Mutations in an antibody Fv designed against FlhE

The target was the flagellar protein FlhE from Halomonadaceae: MPSVMVAMSDRTSSSQAITPPTGVPLRNAVLSRIQWRFESPPGTPVNAWLCHPERCVALSGMRGSTTALSGMLASAPLYFRFTLQPGQRPVRVQGLQVIVNYQ

The starting Fv, with VH and VL each numbered sequentially, was: VH: EVQLVESGAEVKKPGSSVKVSCKASGDTFTSGVTSWVRQAPGQGLEWMGGIDSEDGTANYAQKFQGRVTITADESTSTAYMELSSLRSEDTAVYYCARRTATRIGYIIYLSNEGVWGQGTTVTVSS VL: QSALTQPASVSGSLGQSVTISCTGSSSDILGYNDVSWYQQHPGKAPNLMIYDEMRSAGVSNRFSGSKSGNTASLTISGLQAEDEADYYCSSYVSGTTSVFGGGTKLTVL

Predicted starting complex, target first:
């Protein structure tokens, strides 16, 4: 499962940006609800966002959903962005998953 | 368009096993998530489990854990559900259902299209 | 044990509107997730009507879905005799895992 090392509170760490290949029938498709999740070790919460070229959405907790990207191109890149909370030691975030609904 | 054709009706004795197949046909080559859902006579829909046919990852409802096995064969576009240690309360119609899904790394892209098989009646009688 | 709660039955008169509710026990079960609505006529397989507040292809605009907090709703306007069926909500929890509501029998008077 993909993971991201989050090393500093004043520097972002990003997951690999994912763009669907051109052979997938997502051309002109738009996003709707997106489910997301990730895992961090117990007692080590991180600041997290889900990012699209048009905007990033702040994420609360380690799982949830958002409609804040609805209507944006489904074929555009998506990725997570993380920072440490102040005073936090480096942590590996793992278990990344995004479920994208499109139309 | 995608169609799902399930195997024929089965009559089974308690304690035996049943294996139901679900073959996808049509123009779609894309892997998806196949779910198995059953419905006892006069009852509601009950999710049994599902499988990502591309990577073979399966999950089962706790009620069926240990008795159900769900597999997929990409080369034949067929998913299978096997339920063991059958009891009379397992008498039901067993449906497969698929949604078009494309997995790219940690992202799963799900379409708003879904299709159900016609259902397979399994009767367990003593 | 059902994580999604629906009323057992609802009824409405021809031409009127009816709303069927589906309530999850938590945001992890419904609020954060895509909720689907299925219609099932006797002896037939379920048919996808609504997926995350959007109509499936070919579904009449008389059917609409909405969600607020941990409750999703299916609204059917302009009731017709053929709308008499069982309706199920479903939540796509994660990966390959879904949960279903207990179903609601709609009677058209």
């Amino acid at each position: 499962m993909p993971s991201v090392m989050v090393a500093m509170s004043d520097r972002t760490s990003s997951s690999q940006a994912i763009t669907p290949p051109t052979g997938v029938p997502l051309r002109n498709a738009v996003l709707s609800r997106i489910q997301w999740r990730f895992e961090s070790p117990p007692g080590t919460p991180v600041n997290a966002w889900l990012c699209h070229p048009e905007r990033c959405v702040a994420l609360s907790g380690m799982r949830g959903s958002t409609t804040a990207l609805s209507g944006m191109l489904a074929s555009a890149p998506l990725y997570f962005r993380f920072t440490l909370q102040p005073g936090q030691r480096p942590v590996r975030v793992q278990g990344l998953q995004v479920i994208v609904n499109y139309q | 368009e995608v169609q799902l054709v399930e195997s024929g009706a089965e009559v089974k004795k308690p304690g035996s096993s049943v294996k139901v197949s679900c073959k996808a046909s049509g123009d779609t080559f894309t892997s998806g998530v196949t779910s198995w859902v059953r419905q006892a006579p006069g009852q509601g829909l009950e999710w049994m489990g599902g499988i990502d046919s591309e990577d073979g990852t399966a999950n089962y409802a706790q009620k069926f854990q240990g008795r159900v096995t769900i597999t997929a064969d990409e080369s034949t576009s067929t998913a299978y559900m096997e339920l063991s240690s059958l009891r009379s309360e397992d008498t039901a119609v067993y449906y497969c259902a698929r949604r078009t899904a494309t997995r790219i790394g940690y992202i799963i892209y799900l379409s708003n299209e879904g299709v159900w098989g016609q259902g397979t009646t399994v009767t367990v009688s003593s | 044990q059902s994580a999604l709660t629906q009323p057992a039955s609802v009824s409405g008169s021809l031409g009127q509107s009816v709303t069927i509710s589906c309530t999850g026990s938590s945001s992890d079960i419904l609020g954060y997730n895509d909720v689907s609505w299925y219609q099932q006529h006797p002896g037939k397989a379920p048919n996808l009507m609504i997926y995350d507040e959007m109509r499936s292809a070919g579904v009449s605009n008389r059917f609409s879905g909405s969600k607020s907090g941990n409750t999703a709703s299916l609204t059917i306007s302009g009731l017709q005799a053929e709308d008499e069926a069982d309706y199920y909500c479903s939540s796509y929890v994660s990966g390959t895992t879904s949960v279903f509501g207990g179903g609601t029998k709609l009677t058209v008077l």

All structures and binding outcomes here are computed predictions, and none came from an experiment.

The first candidate, VL N33L/S94F, was expected to make little difference to binding, so the starting design remained the current lead. In CDR-L1, N33 had only grazed FlhE R33 and Q35, and leucine grazed Q35 alone. In CDR-L3, S94 had no lasting contact, whereas phenylalanine lay against FlhE Q35, W36, R37, Q97 and I99. The contacts did not explain why this added packing brought no net gain.

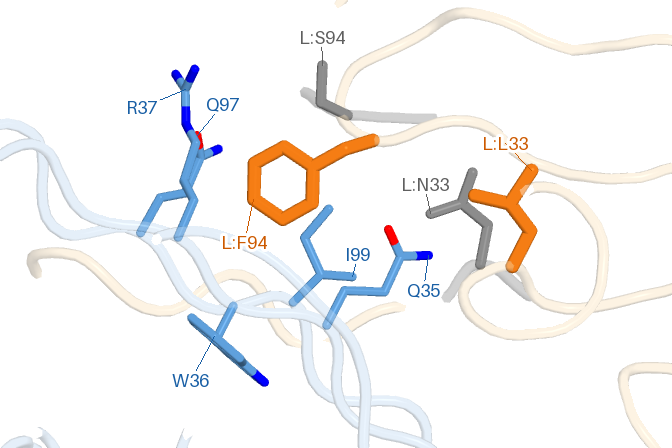
VL N33L/S94F near FlhE Q35, W36, R37, Q97 and I99, with old side chains gray, new ones orange and target residues blue. Here and below, any dashes link polar atoms that lie close in one sampled model; the text counts only contacts that most of the models share.

VL N33E was expected neither to help nor to hurt, and was not kept. Glutamate could in principle pair with FlhE R33, but it found no steady partner. VL D34 also lost its hydrogen bond to FlhE N101, and VL Y92 its packing against FlhE I99, at no apparent cost.

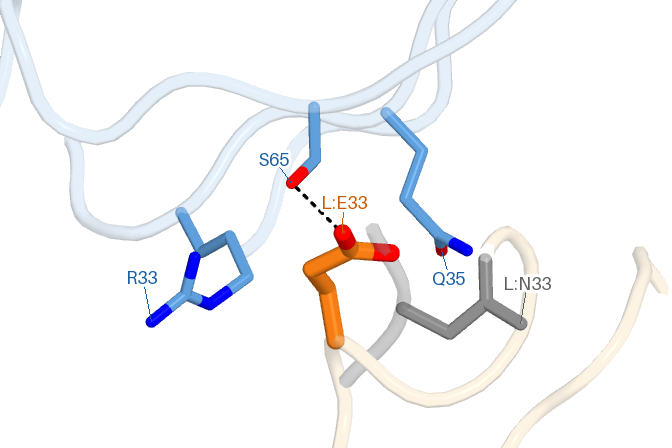
VL N33E with FlhE R33, Q35 and S65.

VH Y109D, in CDR-H3, was expected to hurt badly. The tyrosine had rested against FlhE P20, L26, V100 and Y102, a largely hydrophobic patch. The mutant could not be placed reliably on the target, so its contacts were unknown, but a short, charged side chain was probably a poor substitute for a ring on that surface.

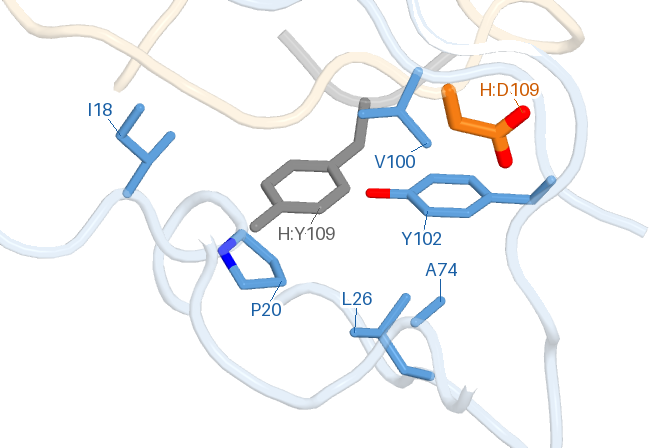
VH Y109D with FlhE P20, L26, V100 and Y102.

At the same position, VH Y109I was expected to hurt, though less severely. Its binding geometry was also uncertain. Isoleucine is nonpolar but shorter than tyrosine and branched near the backbone, which suggested that the patch needed reach or a flat ring as well as hydrophobicity.

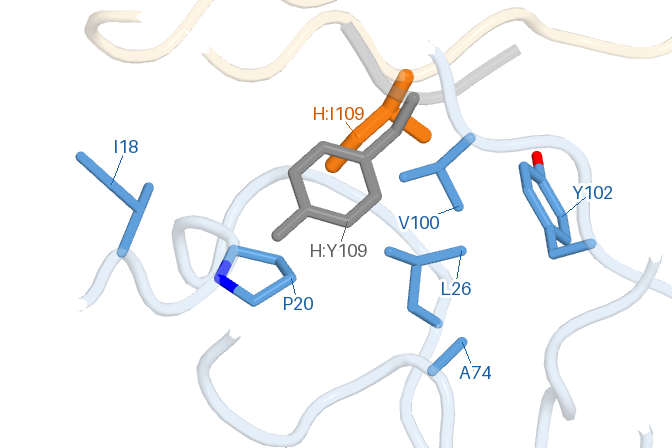
VH Y109I with FlhE P20, L26, V100 and Y102.

The CDR-H3 pair VH Y106D/I108F was expected to hurt greatly. Y106 had nestled among FlhE P2, S15, Q16, I18, F80, L96 and V98, with hydrogen bonds to S15 and the Q16 backbone. VH I108 had touched FlhE I99 and paired its backbone with V98 and V100, as neighboring strands do in a sheet. No dependable complex emerged for the mutant. Losing the tyrosine was a plausible cause, although neither mutation was tested alone.

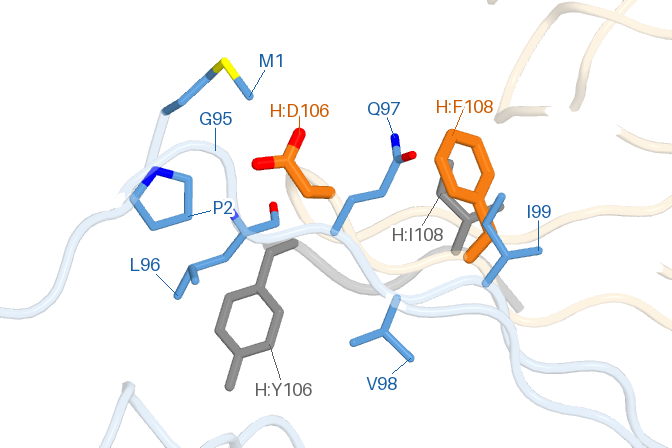
VH Y106D/I108F laid onto the earlier design's pose, with FlhE P2, L96, Q97, V98 and I99.

With VH I104W, also in CDR-H3, binding was expected to stay about the same, and isoleucine was retained. Tryptophan preserved the packing against FlhE I18 and P21, reached P20 and hydrogen-bonded to the T19 backbone. The site seemed to have room for a large ring without rewarding it.

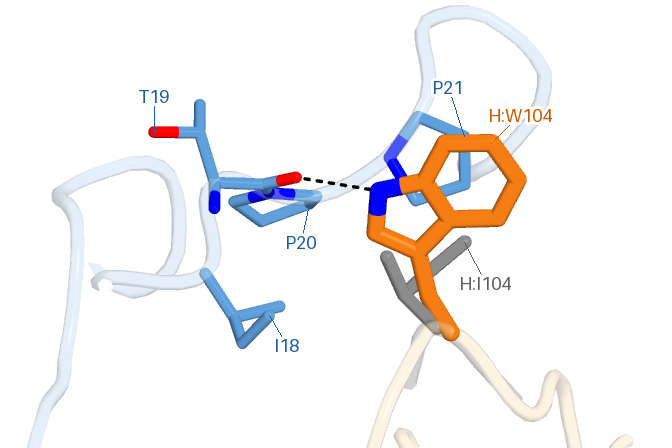
VH I104W beside FlhE I18, T19, P20 and P21.

VH Y106D/Y109T was expected to hurt severely, and no trustworthy placement was found. It removed both the ring that lay against FlhE I18, F80 and L96 and the one that covered P20, L26 and V100. Small polar side chains presumably could not fill either site, though their separate shares of the loss were unknown.

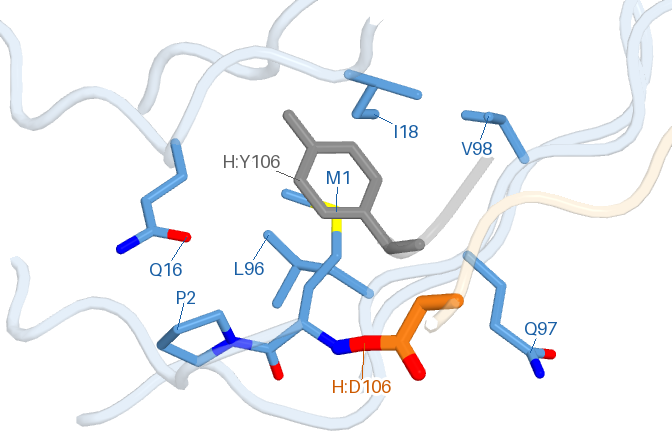
VH Y106D with FlhE Q16, I18, L96 and V98.

Combining VH Y109M with VL D34K was expected to hurt a great deal, again leaving the bound arrangement unresolved. In CDR-L1, D34 had formed a salt bridge with FlhE R33 and a hydrogen bond with N101. Lysine may have been repelled by that arginine, and flexible methionine may have covered the hydrophobic patch less well than tyrosine. Either could have contributed.

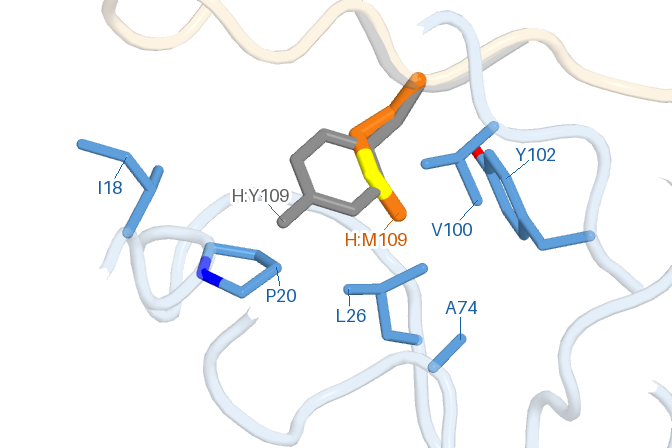
VH Y109M with FlhE P20, L26, V100 and Y102.

VH I108Y was expected to help, and this candidate became the current lead. Tyrosine kept the backbone hydrogen bonds to FlhE V98 and V100 and extended the side-chain packing from I99 to Q97. The larger ring may have covered the face of that strand better. VL contacts changed too: D34 gained a backbone hydrogen bond to FlhE Q35 and lost its salt bridge to FlhE R33, which formed a new one with VL E53.

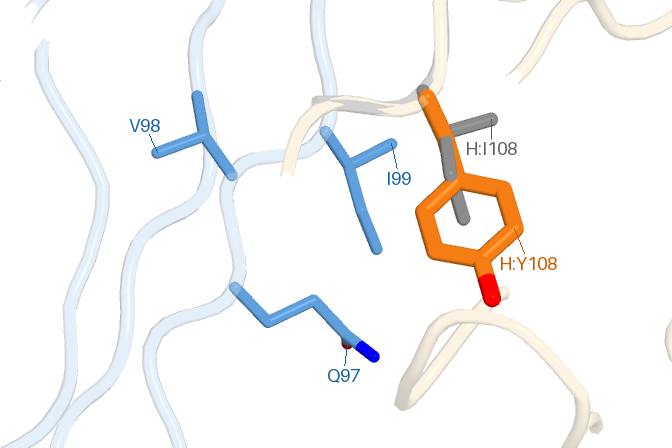
VH I108Y against FlhE Q97, V98 and I99.

Added to that lead, VL D34V/Y92L was expected to help substantially, and both mutations were carried forward. At VL 34, valine gave up the aspartate's contacts with FlhE N101 and packed against R33. At VL 92, in CDR-L3, leucine dropped the tyrosine's contact with FlhE I99. Both positions kept their backbone hydrogen bonds to FlhE Q35.

Nearby, VH L110 gained backbone pairing with FlhE Y102, VH S111 packed against the same residue, and VL Y51 hydrogen-bonded to FlhE N101. Some packing disappeared, including that of VH Y108 with FlhE Q97. The two aliphatic side chains may have let the Fv settle better along the strand, but neither could be credited alone.

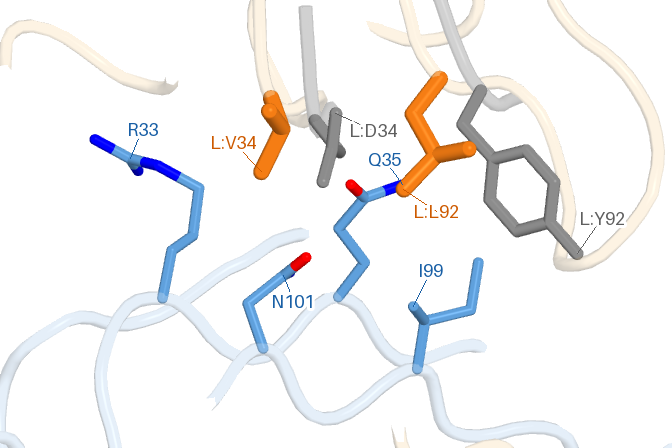
VL D34V/Y92L with FlhE R33, Q35, I99 and N101.

Back in CDR-H3, VH G105T/Y106L was expected to hurt sharply relative to the new lead. Glycine had only brushed FlhE I18, and threonine hydrogen-bonded to the M1 backbone. Leucine kept the backbone pairing with FlhE V98 but lay against Q97, abandoning the tyrosine's pocket and its hydrogen bonds to S15 and Q16. VH I104 and I107 also lost hydrophobic contacts, which new ones at FlhE M1 and P21 apparently did not offset.

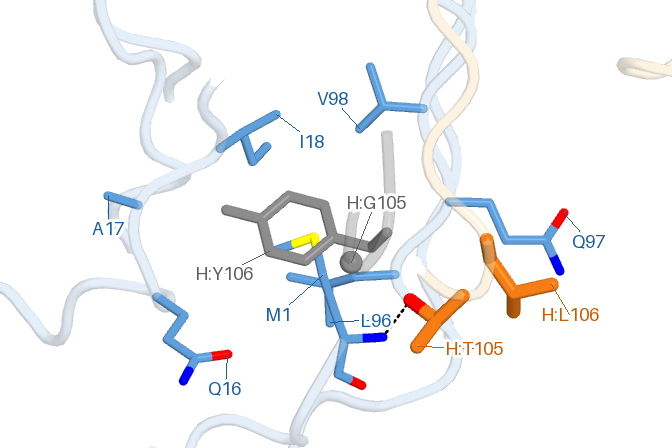
VH G105T/Y106L with FlhE M1, Q16, I18, Q97 and V98.

The single mutation VH Y106N was likewise expected to hurt badly. Asparagine held the backbone bond to FlhE V98 and, like leucine, lay against Q97. Again VH I104 lost FlhE I18, and VH I107 lost FlhE L78 and V100. This repeated pattern suggested that the tyrosine both filled its own pocket and held its neighbors against the target.

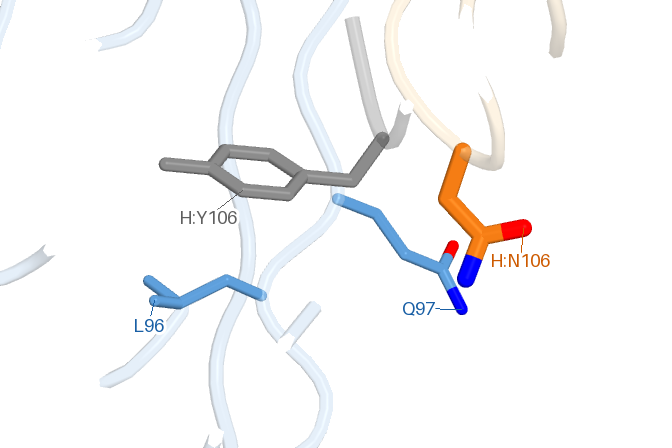
VH Y106N near FlhE L96 and Q97, with the old binder laid onto the new pose.

VH Y108D was expected to hurt. Both residues made the same backbone hydrogen bonds to FlhE V98 and V100, so local contacts did not explain the difference. Aspartate generally favors strand conformations less than tyrosine and may have been ill suited beside FlhE I99. Farther away, VL V34 and L92 lost their backbone bonds to FlhE Q35.

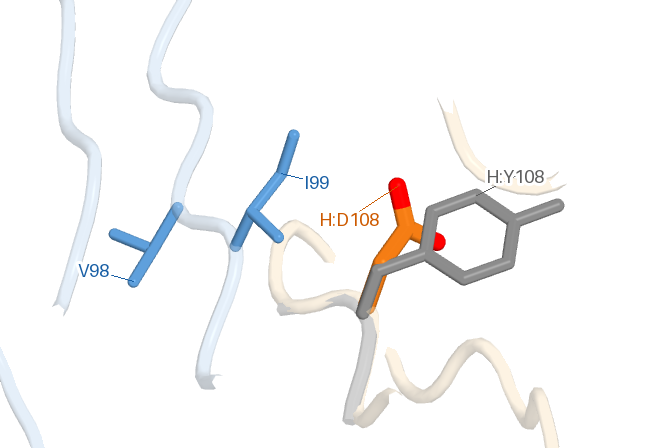
VH Y108D beside FlhE V98 and I99.

Together, VH R99V and VL N33I were expected to hurt greatly. In the current lead, R99 of CDR-H3 only skimmed FlhE N101, while VL N33 now packed against FlhE Q35 and hydrogen-bonded to it. Neither replacement held a steady contact. The Fv shifted, and VH L110 lost its backbone pairing with FlhE Y102. The missing Q35 bond or a change in support for CDR-H3 could have been responsible.

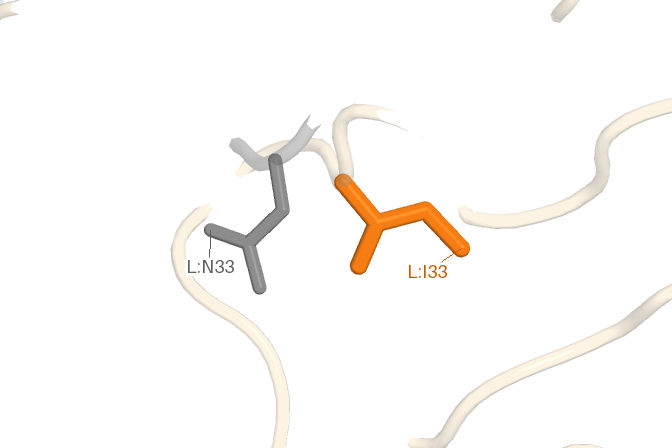
VL N33I with the old binder laid onto the new pose and no FlhE residue close enough to draw.

VH N112K with the reversion VL L92Y was expected to hurt severely. N112, in CDR-H3, had lightly touched FlhE Y102, whereas lysine lay against Q103. The restored tyrosine kept the backbone bond to FlhE Q35, and VL Y51 lost its packing against FlhE N101. These modest changes did not account for so large a loss or show whether charge or bulk was at fault.

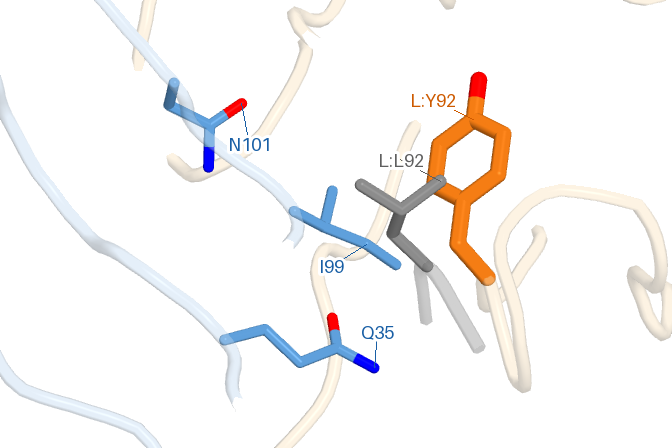
VL L92Y with FlhE Q35, I99 and N101.

In CDR-L2, VL D52G was expected to hurt a great deal. Aspartate had packed against FlhE R33 and formed a salt bridge with it, while glycine scarcely reached it. VL Y32 also lost its backbone hydrogen bond to FlhE S65. The charge pair was probably important, although glycine may also have loosened the loop.

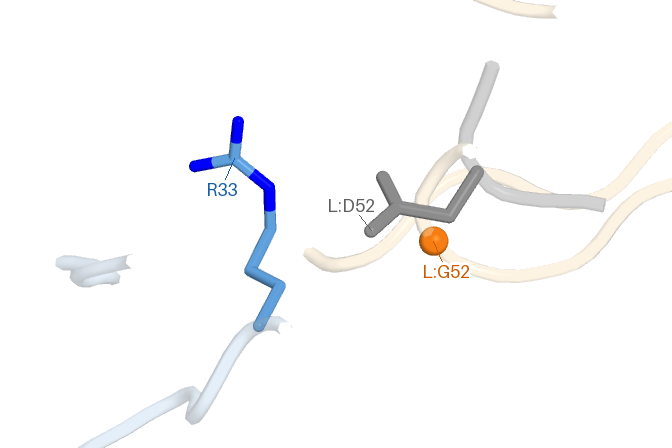
VL D52G beside FlhE R33.

Pairing VH N112D with VL D52Y was expected to hurt badly. The new VH aspartate had no lasting target contact, and the VL tyrosine packed against FlhE N101 in place of the salt bridge to R33. The effects were not separated, but the result fitted a need for negative charge at VL 52.

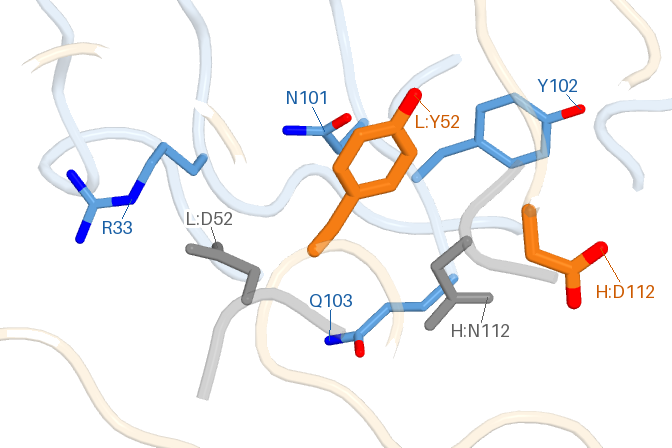
VH N112D and VL D52Y with FlhE R33, N101, Y102 and Q103.

The best design overall carried VH I108Y and VL D34V/Y92L. It was predicted to bind far better than the starting Fv, with a confidently modelled interface. Its sequence was: VH: EVQLVESGAEVKKPGSSVKVSCKASGDTFTSGVTSWVRQAPGQGLEWMGGIDSEDGTANYAQKFQGRVTITADESTSTAYMELSSLRSEDTAVYYCARRTATRIGYIYYLSNEGVWGQGTTVTVSS VL: QSALTQPASVSGSLGQSVTISCTGSSSDILGYNVVSWYQQHPGKAPNLMIYDEMRSAGVSNRFSGSKSGNTASLTISGLQAEDEADYYCSSLVSGTTSVFGGGTKLTVL

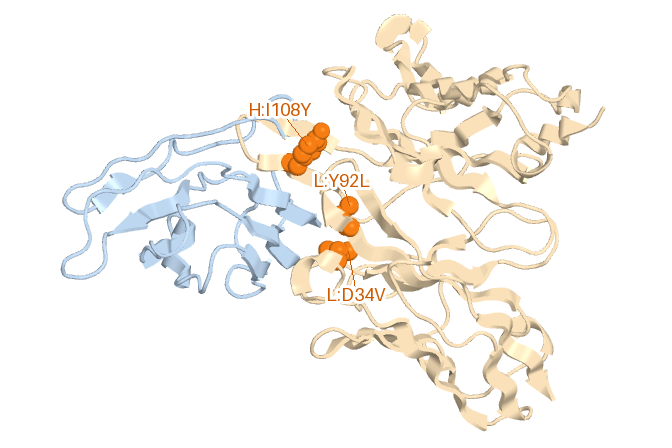
The final complex, with FlhE pale blue, the Fv pale orange, and the side chains of VH I108Y and VL D34V/Y92L as orange spheres.

The predictions favored a CDR-H3 that paired its backbone with FlhE V98, V100 and Y102 through VH 106, 108 and 110. They preferred tyrosine at VH 106, for both packing and hydrogen bonding, and at VH 109, for covering the hydrophobic patch. VH I104 and I107 supplied nonpolar contacts alongside. At VH 108, tyrosine did better than isoleucine or aspartate.

In VL, the predictions favored aspartate at 52 facing FlhE R33, and valine at 34 together with leucine at 92, their backbones bonded to FlhE Q35. They argued against smaller or charged replacements for the CDR-H3 tyrosines and against removing the VL 52 charge. Mutations at VH 99 and 112 fared poorly but were only tried in combination. Added aromatic contact at VH 104, or at VL 94 alongside N33L, brought no predicted gain.